Scientist: What surface does this antibody Fv cover on its target, the bacterial sulfur reduction protein DsrE?

Colleague: A patch of helices and neighbouring loops, where nonpolar side chains lie among many glutamates. All the structures and binding outcomes here are predictions, with no measurements behind them.

Scientist: The target sequence is: MEYPEFLLTLTAHERDSNNVTIAFTMGMKGAQKGYKTELILLSDGVHLAKKGYAETIDIGAPFKPMAELLPAFLEAGGTLKVCGNCMEHNGVKEEDLVEEAEIVSADYVVDAVMNSKRSLQLN

The starting binder is: VH: QVQLVQSGAEVKKPGSSVKVSCKASGGTFSFSNISWVRQAPGQGLEYLGEVFPISDGTNYNKKFKGRVTITADKSTSTAYMELSSLRSEDTAVYYCARTDVTYSNLTGGKFYWGQGTMVTVSS VL: DVVMTQSPLSLPVTLGQPASISCRSSQSFPEGIARIRLNWFQQRPGQSPRRLIYKLSRRDSGVPDRFSGSGSGTDFTLKISRVEAEDVGVYYCMQRYWGPYTFGQGTKLEIK

I call its heavy and light chains HC and LC, each numbered sequentially, and residues without a chain label are the target's. The first candidate is HC V101H. HC Val101, in CDR-H3, rests against Pro71 and Glu75. What verdict would you give it?

Colleague: Unfavourable; predicted binding goes down sharply. The complex has no reliable pose, so the new contacts are unknown. Histidine may be too bulky and polar to lie against this helix.

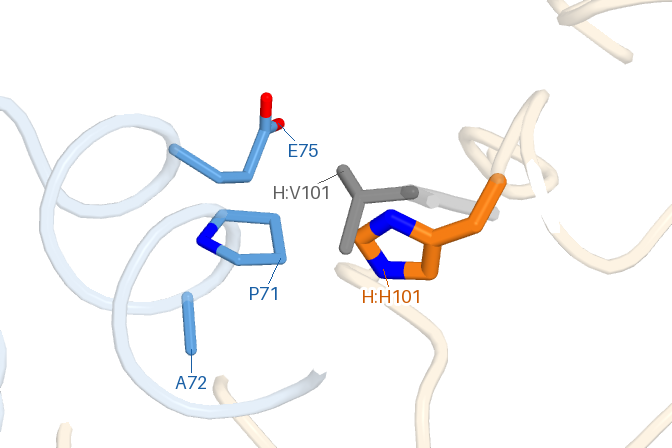
HC V101H is overlaid on the earlier pose near Pro71, Ala72 and Glu75, with the old side chain gray, the new one orange and target residues blue. The close-ups each come from a single predicted structure, whose polar contacts are dashed; the discussion ignores those that don't recur across predictions.

Scientist: HC Thr58 makes a backbone-to-backbone hydrogen bond with Gln32, and LC Arg37 bonds to the backbone of Leu74 and Gly78. How does HC T58L/LC R37N change binding?

Colleague: It erodes predicted binding severely, and the pose is uncertain. Asparagine may be too short to reach the helix end as arginine does, but either swap could be responsible.

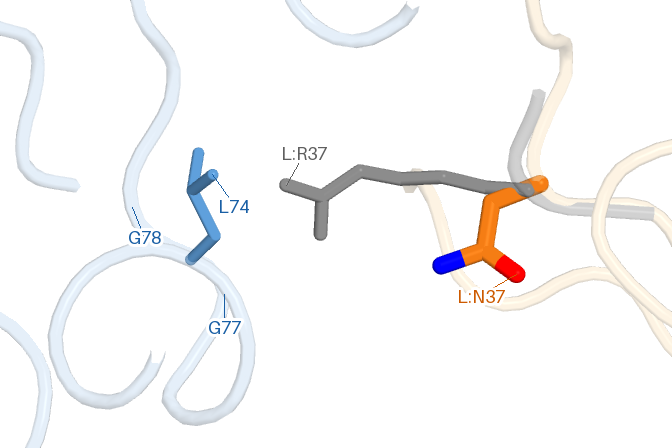
LC R37N is overlaid on the earlier pose near Leu74, Gly77 and Gly78.

Scientist: HC Glu50 has no steady target contact, while HC Leu106 nestles among Leu70, Pro71, Leu74, Val98 and Glu100. Following HC E50Y/L106F, how does the binder compare with the baseline, our best so far?

Colleague: It is predicted to bind far worse, with no dependable pose. A rigid ring might overfill the leucine's hollow, though the tyrosine could also disturb the binder's own loops.

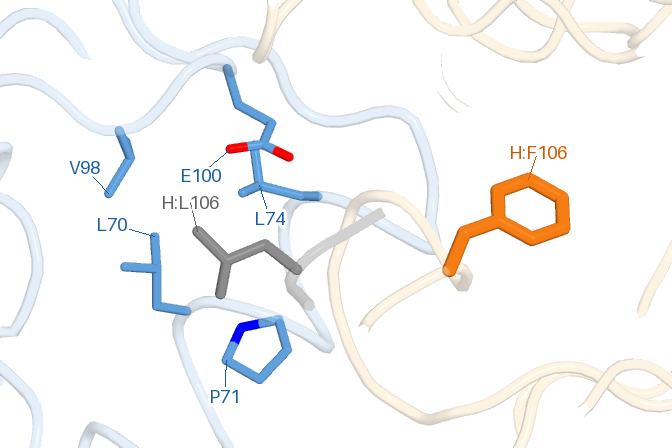
HC L106F is overlaid on the earlier pose among Leu70, Pro71, Leu74, Val98 and Glu100.

Scientist: HC Gly57, in CDR-H2, only grazes Gln32. What is your verdict on HC G57E?

Colleague: Unfavourable; computed binding falls steeply, and no placement is convincing. So slight a contact doesn't explain the loss. The loop may need glycine's backbone freedom or its small size.

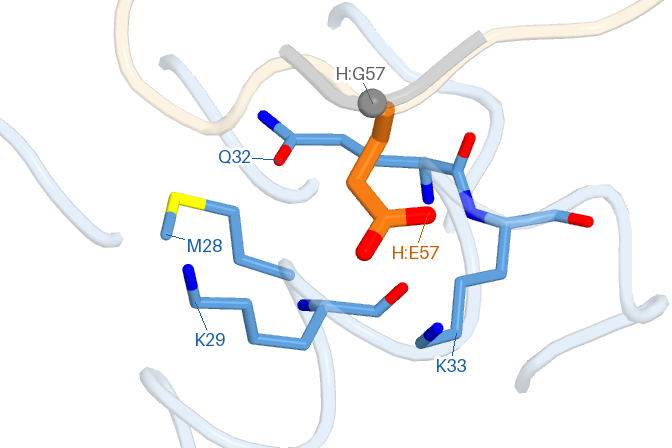
HC G57E is overlaid on the earlier pose near Met28, Lys29, Gln32 and Lys33.

Scientist: Back to HC Leu106, in its hollow by Leu70, Leu74 and Val98. Briefly, what does HC L106R do?

Colleague: It greatly erodes predicted binding and leaves the pose unresolved. Despite the nearby glutamates, putting a charge among those nonpolar side chains is probably costly.

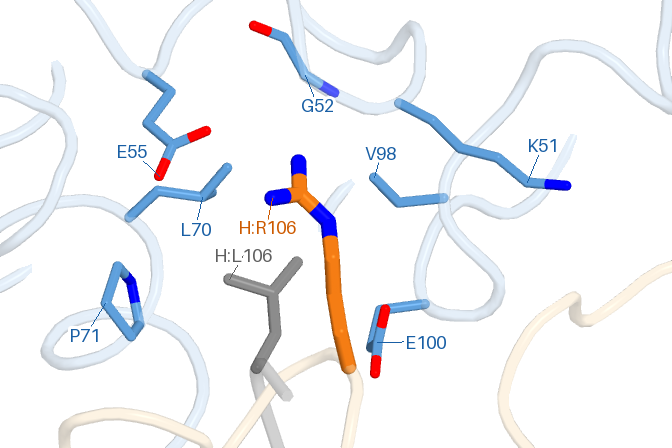
HC L106R is overlaid on the earlier pose near Glu55, Leu70, Pro71, Val98 and Glu100.

Scientist: HC Ser55 hydrogen-bonds to Gln32, as does the backbone of HC Thr58. How does HC S55E/T58Y compare with the baseline?

Colleague: It is expected to bind worse, and its contacts can't be trusted. Larger side chains may crowd CDR-H2 against Gln32, but I can't separate their effects.

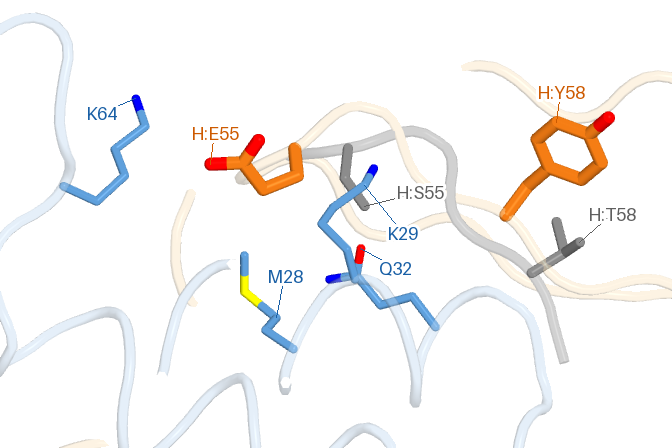
HC S55E/T58Y is shown with Met28, Lys29, Gln32 and Lys64.

Scientist: HC Phe52 lies against Gln32 and Ala76, and LC Arg58 forms a salt bridge with Glu99. Your verdict on HC F52R/LC R58S?

Colleague: Unfavourable; predicted binding drops a long way, without a settled pose. The candidate gives up both an aromatic face and a charge partner, and either might matter.

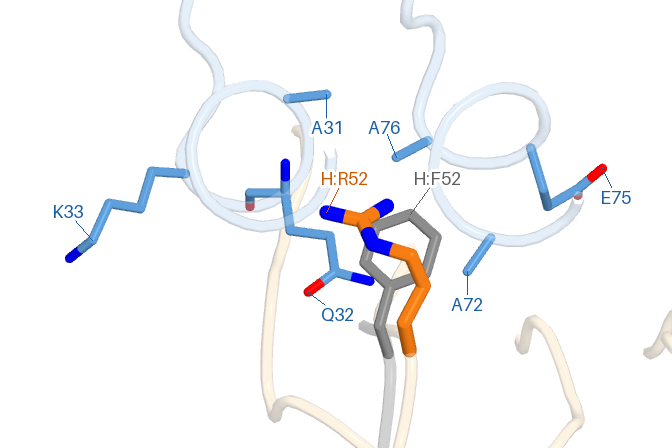
HC F52R is overlaid on the earlier pose near Gln32, Ala72, Glu75 and Ala76.

Scientist: HC F52L/G57K replaces that same ring and the glycine beside Gln32. How does binding change?

Colleague: It erodes heavily in the prediction, and the geometry is unclear. Both candidates replacing HC Gly57 fare badly, with opposite charges, which fits a need for glycine. Here, though, the missing ring could also account for it.

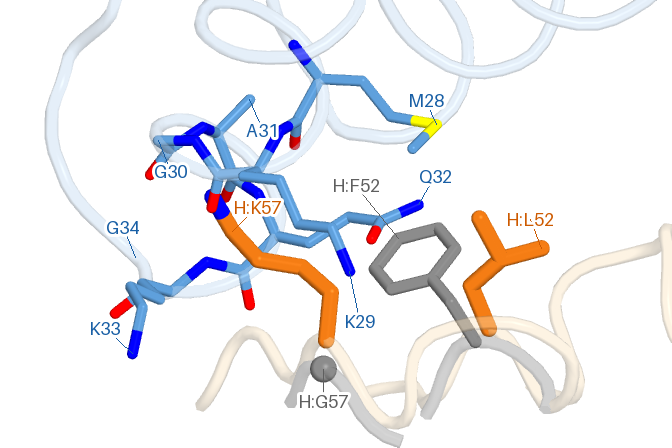
HC F52L/G57K is overlaid on the earlier pose beside the stretch from Met28 to Gly34.

Scientist: How does HC F52R alone, replacing the ring on Gln32 and Ala76, compare with the baseline?

Colleague: It is predicted to bind far worse, again with no clear pose. This swap therefore does damage without LC R58S, whose own effect stays unknown. Flexible, charged arginine probably cannot replace a flat ring between two helices.

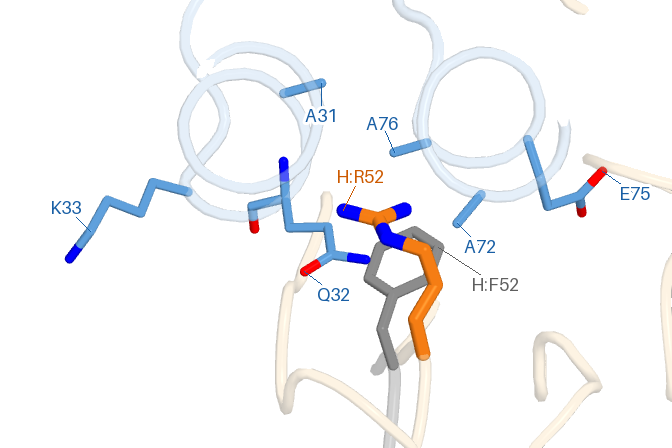
HC F52R alone is overlaid on the earlier pose near Ala31, Gln32, Glu75 and Ala76.

Scientist: HC Thr107 touches Leu74 and Glu100 and hydrogen-bonds to the latter. LC Gly32, in CDR-L1, has no lasting contact. What verdict would you give HC T107L/LC G32K?

Colleague: Favourable; predicted binding goes up greatly, and this becomes the baseline. HC Leu107 loses the hydrogen bond but still touches both residues. LC Lys32 bonds to the Glu99 backbone and leans on Ala101. Elsewhere, HC Val101 gains contact with Ala72, and HC Tyr103 with Pro71. Leucine plausibly covers Leu74 better, and lysine suits an acidic loop, but neither can take sole credit.

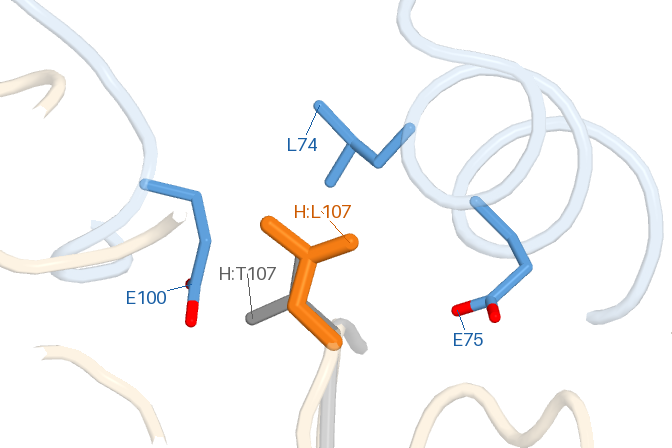
HC T107L is shown with Leu74, Glu75 and Glu100.

Scientist: HC Ile54 touches Lys64, and HC Leu107 now covers Leu74 and Glu100. What does HC I54V/L107E do to binding?

Colleague: It erodes modelled binding. HC Val54 meets Met28 instead, and HC Glu107 puts a negative charge beside Glu100. Repulsion is a likely cause, although the valine and several shifted contacts may contribute.

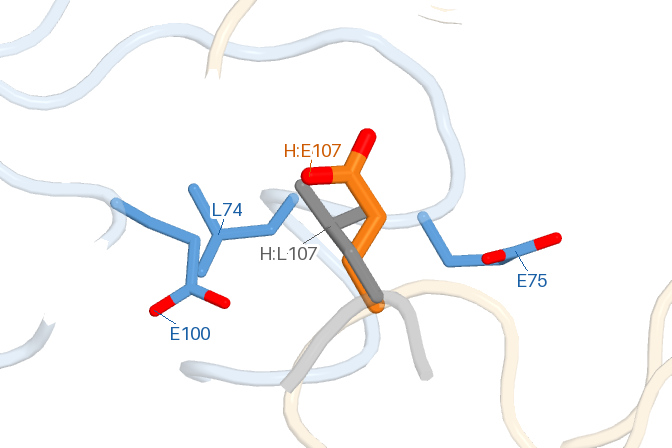
HC L107E is shown with Leu74, Glu75 and Glu100.

Scientist: LC Arg96, in CDR-L3, holds Glu75 through a salt bridge and a hydrogen bond to its backbone. Following LC R96Y, how does the binder compare?

Colleague: It is predicted to bind far worse than the baseline. Tyrosine finds no stable partner, and LC Trp98 loses a hydrogen bond to Glu2. As this is a lone swap, it suggests that pairing the charge of Glu75 matters a great deal.

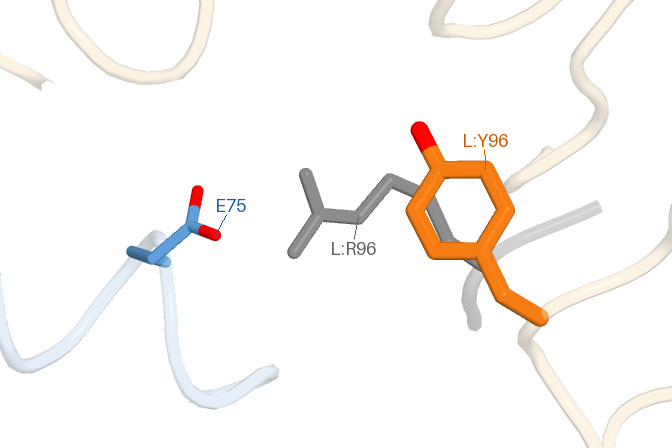
LC R96Y is shown with Glu75.

Scientist: HC Phe31, in CDR-H1, sits against Glu68. Your verdict on HC F31K?

Colleague: Favourable; computed binding rises greatly, and the swap joins the baseline. Lysine also lies against Glu68, where a positive charge probably suits better than a nonpolar ring. HC Ile54 gains contact with Met28, HC Leu107 with Glu75, and LC Trp98 with Lys36. The improvement comes despite HC Thr58 and LC Trp98 losing their hydrogen bonds, and HC Phe52 a contact with Glu75.

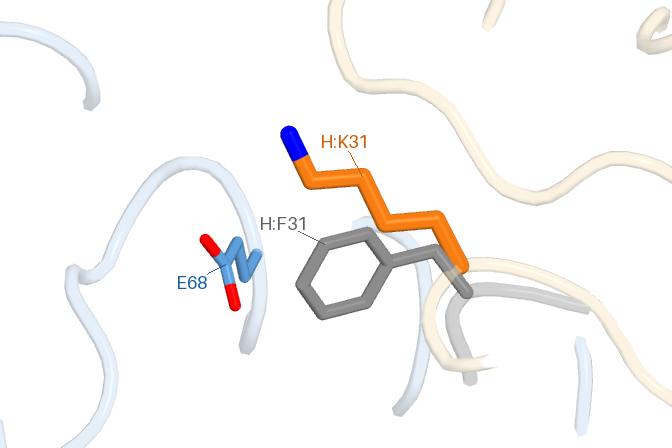
HC F31K is shown with Glu68.

Scientist: LC Lys32 now bonds to the Glu99 backbone and touches Glu102, while LC Tyr97 rests on Thr79. How does LC K32R/Y97T change binding?

Colleague: It erodes predicted binding. Arginine keeps the lysine's contacts, but threonine makes no steady ones, and LC Trp98 leaves Lys36. That points toward the lost tyrosine ring, without isolating it.

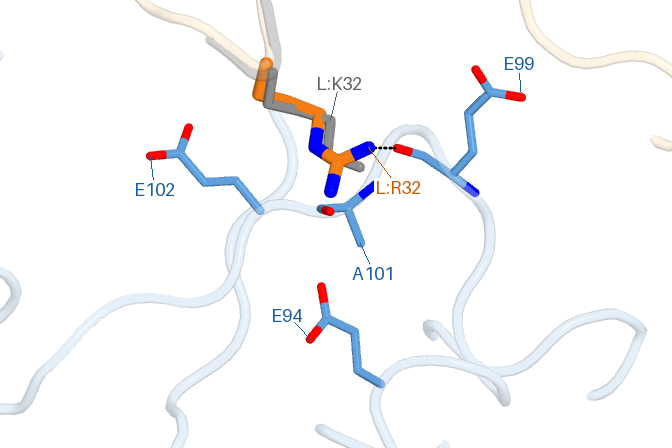
LC K32R is shown with Glu94, Glu99, Ala101 and Glu102.

Scientist: LC Ile36 touches Glu100, and LC Gly99 has no consistent partner. How does LC I36L/G99R compare with the baseline?

Colleague: It is predicted to bind better, so both swaps carry forward. LC Leu36 spans Glu99 and Glu100, LC Arg99 hydrogen-bonds to the Ala76 backbone, and HC Asn59 gains bonds to the backbone of Gln32 and Lys33. Together these seem to outweigh the costs: LC Lys32 loses its bond to Glu99, CDR-L3 loses some packing, and LC Glu31 nears the like-charged Glu38. Each swap's share is unknown.

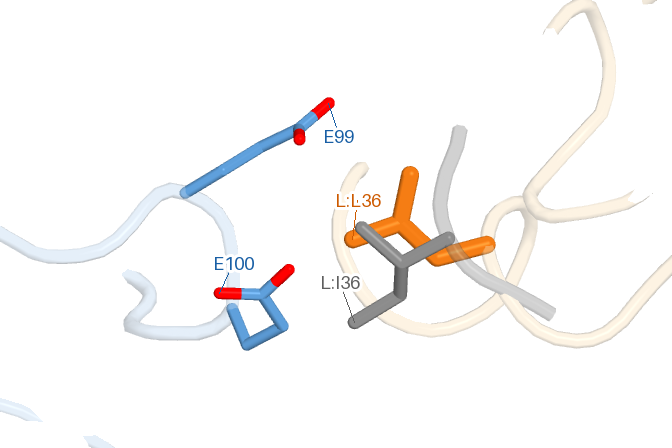
LC I36L is shown with Glu99 and Glu100.

Scientist: LC Ile33 contacts Thr79, Lys81, Glu100, Ala101 and Glu102, and its backbone bonds to Glu102. What verdict would you give LC I33S?

Colleague: Neutral; predicted binding is about flat, so the baseline stays. Serine keeps the backbone bond and adds a side-chain hydrogen bond to Glu102, perhaps offsetting the lost packing. LC Glu31 trades its acidic neighbour Glu38 for Glu102.

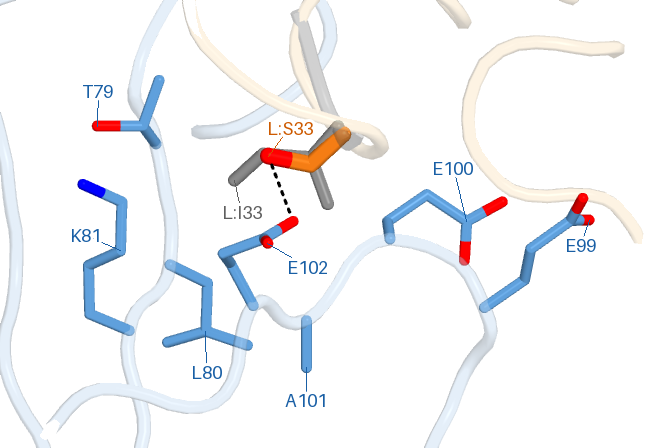
LC I33S is shown with Thr79, Lys81, Glu100, Ala101 and Glu102.

Scientist: Which design is best overall?

Colleague: The one carrying HC F31K/T107L and LC G32K/I36L/G99R. It is predicted to bind far better than the start, with a confidently modelled interface.

Its sequence is: VH: QVQLVQSGAEVKKPGSSVKVSCKASGGTFSKSNISWVRQAPGQGLEYLGEVFPISDGTNYNKKFKGRVTITADKSTSTAYMELSSLRSEDTAVYYCARTDVTYSNLLGGKFYWGQGTMVTVSS VL: DVVMTQSPLSLPVTLGQPASISCRSSQSFPEKIARLRLNWFQQRPGQSPRRLIYKLSRRDSGVPDRFSGSGSGTDFTLKISRVEAEDVGVYYCMQRYWRPYTFGQGTKLEIK

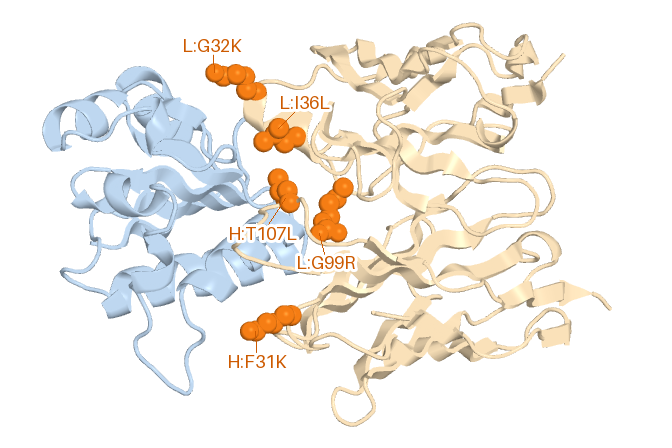
The whole final complex is shown with the target pale blue, the binder pale orange and side chains that differ from the start as orange spheres.

Scientist: So what does this target want from a binder?

Colleague: The predictions favour a nonpolar centre with positive charges around it. HC Val101, Tyr103, Leu106 and Leu107 cover the surface around Pro71 and Leu74, while the ring of HC Phe52 spans Gln32 and Ala76. In the final model, HC Lys31 forms a salt bridge with Glu68, LC Arg96 with Glu75, and LC Lys55 and LC Arg58 with the acidic loop at Glu99. LC Arg37 and LC Arg99 reach the backbone near the helix end. LC Lys32 and LC Leu36 line the acidic loop, though each is favoured only as part of a pair, and LC position 33 accepts either isoleucine or serine.

They argue against histidine at HC 101, arginine at HC 52 or 106, and giving up HC Gly57 or LC Arg96. Less directly, they discourage an acid facing Glu100, larger side chains in CDR-H2 beside Gln32, and shortening LC Arg37. Even on this acidic surface, added positive charge seems to help at the edges, while the snug nonpolar sites are best kept nonpolar.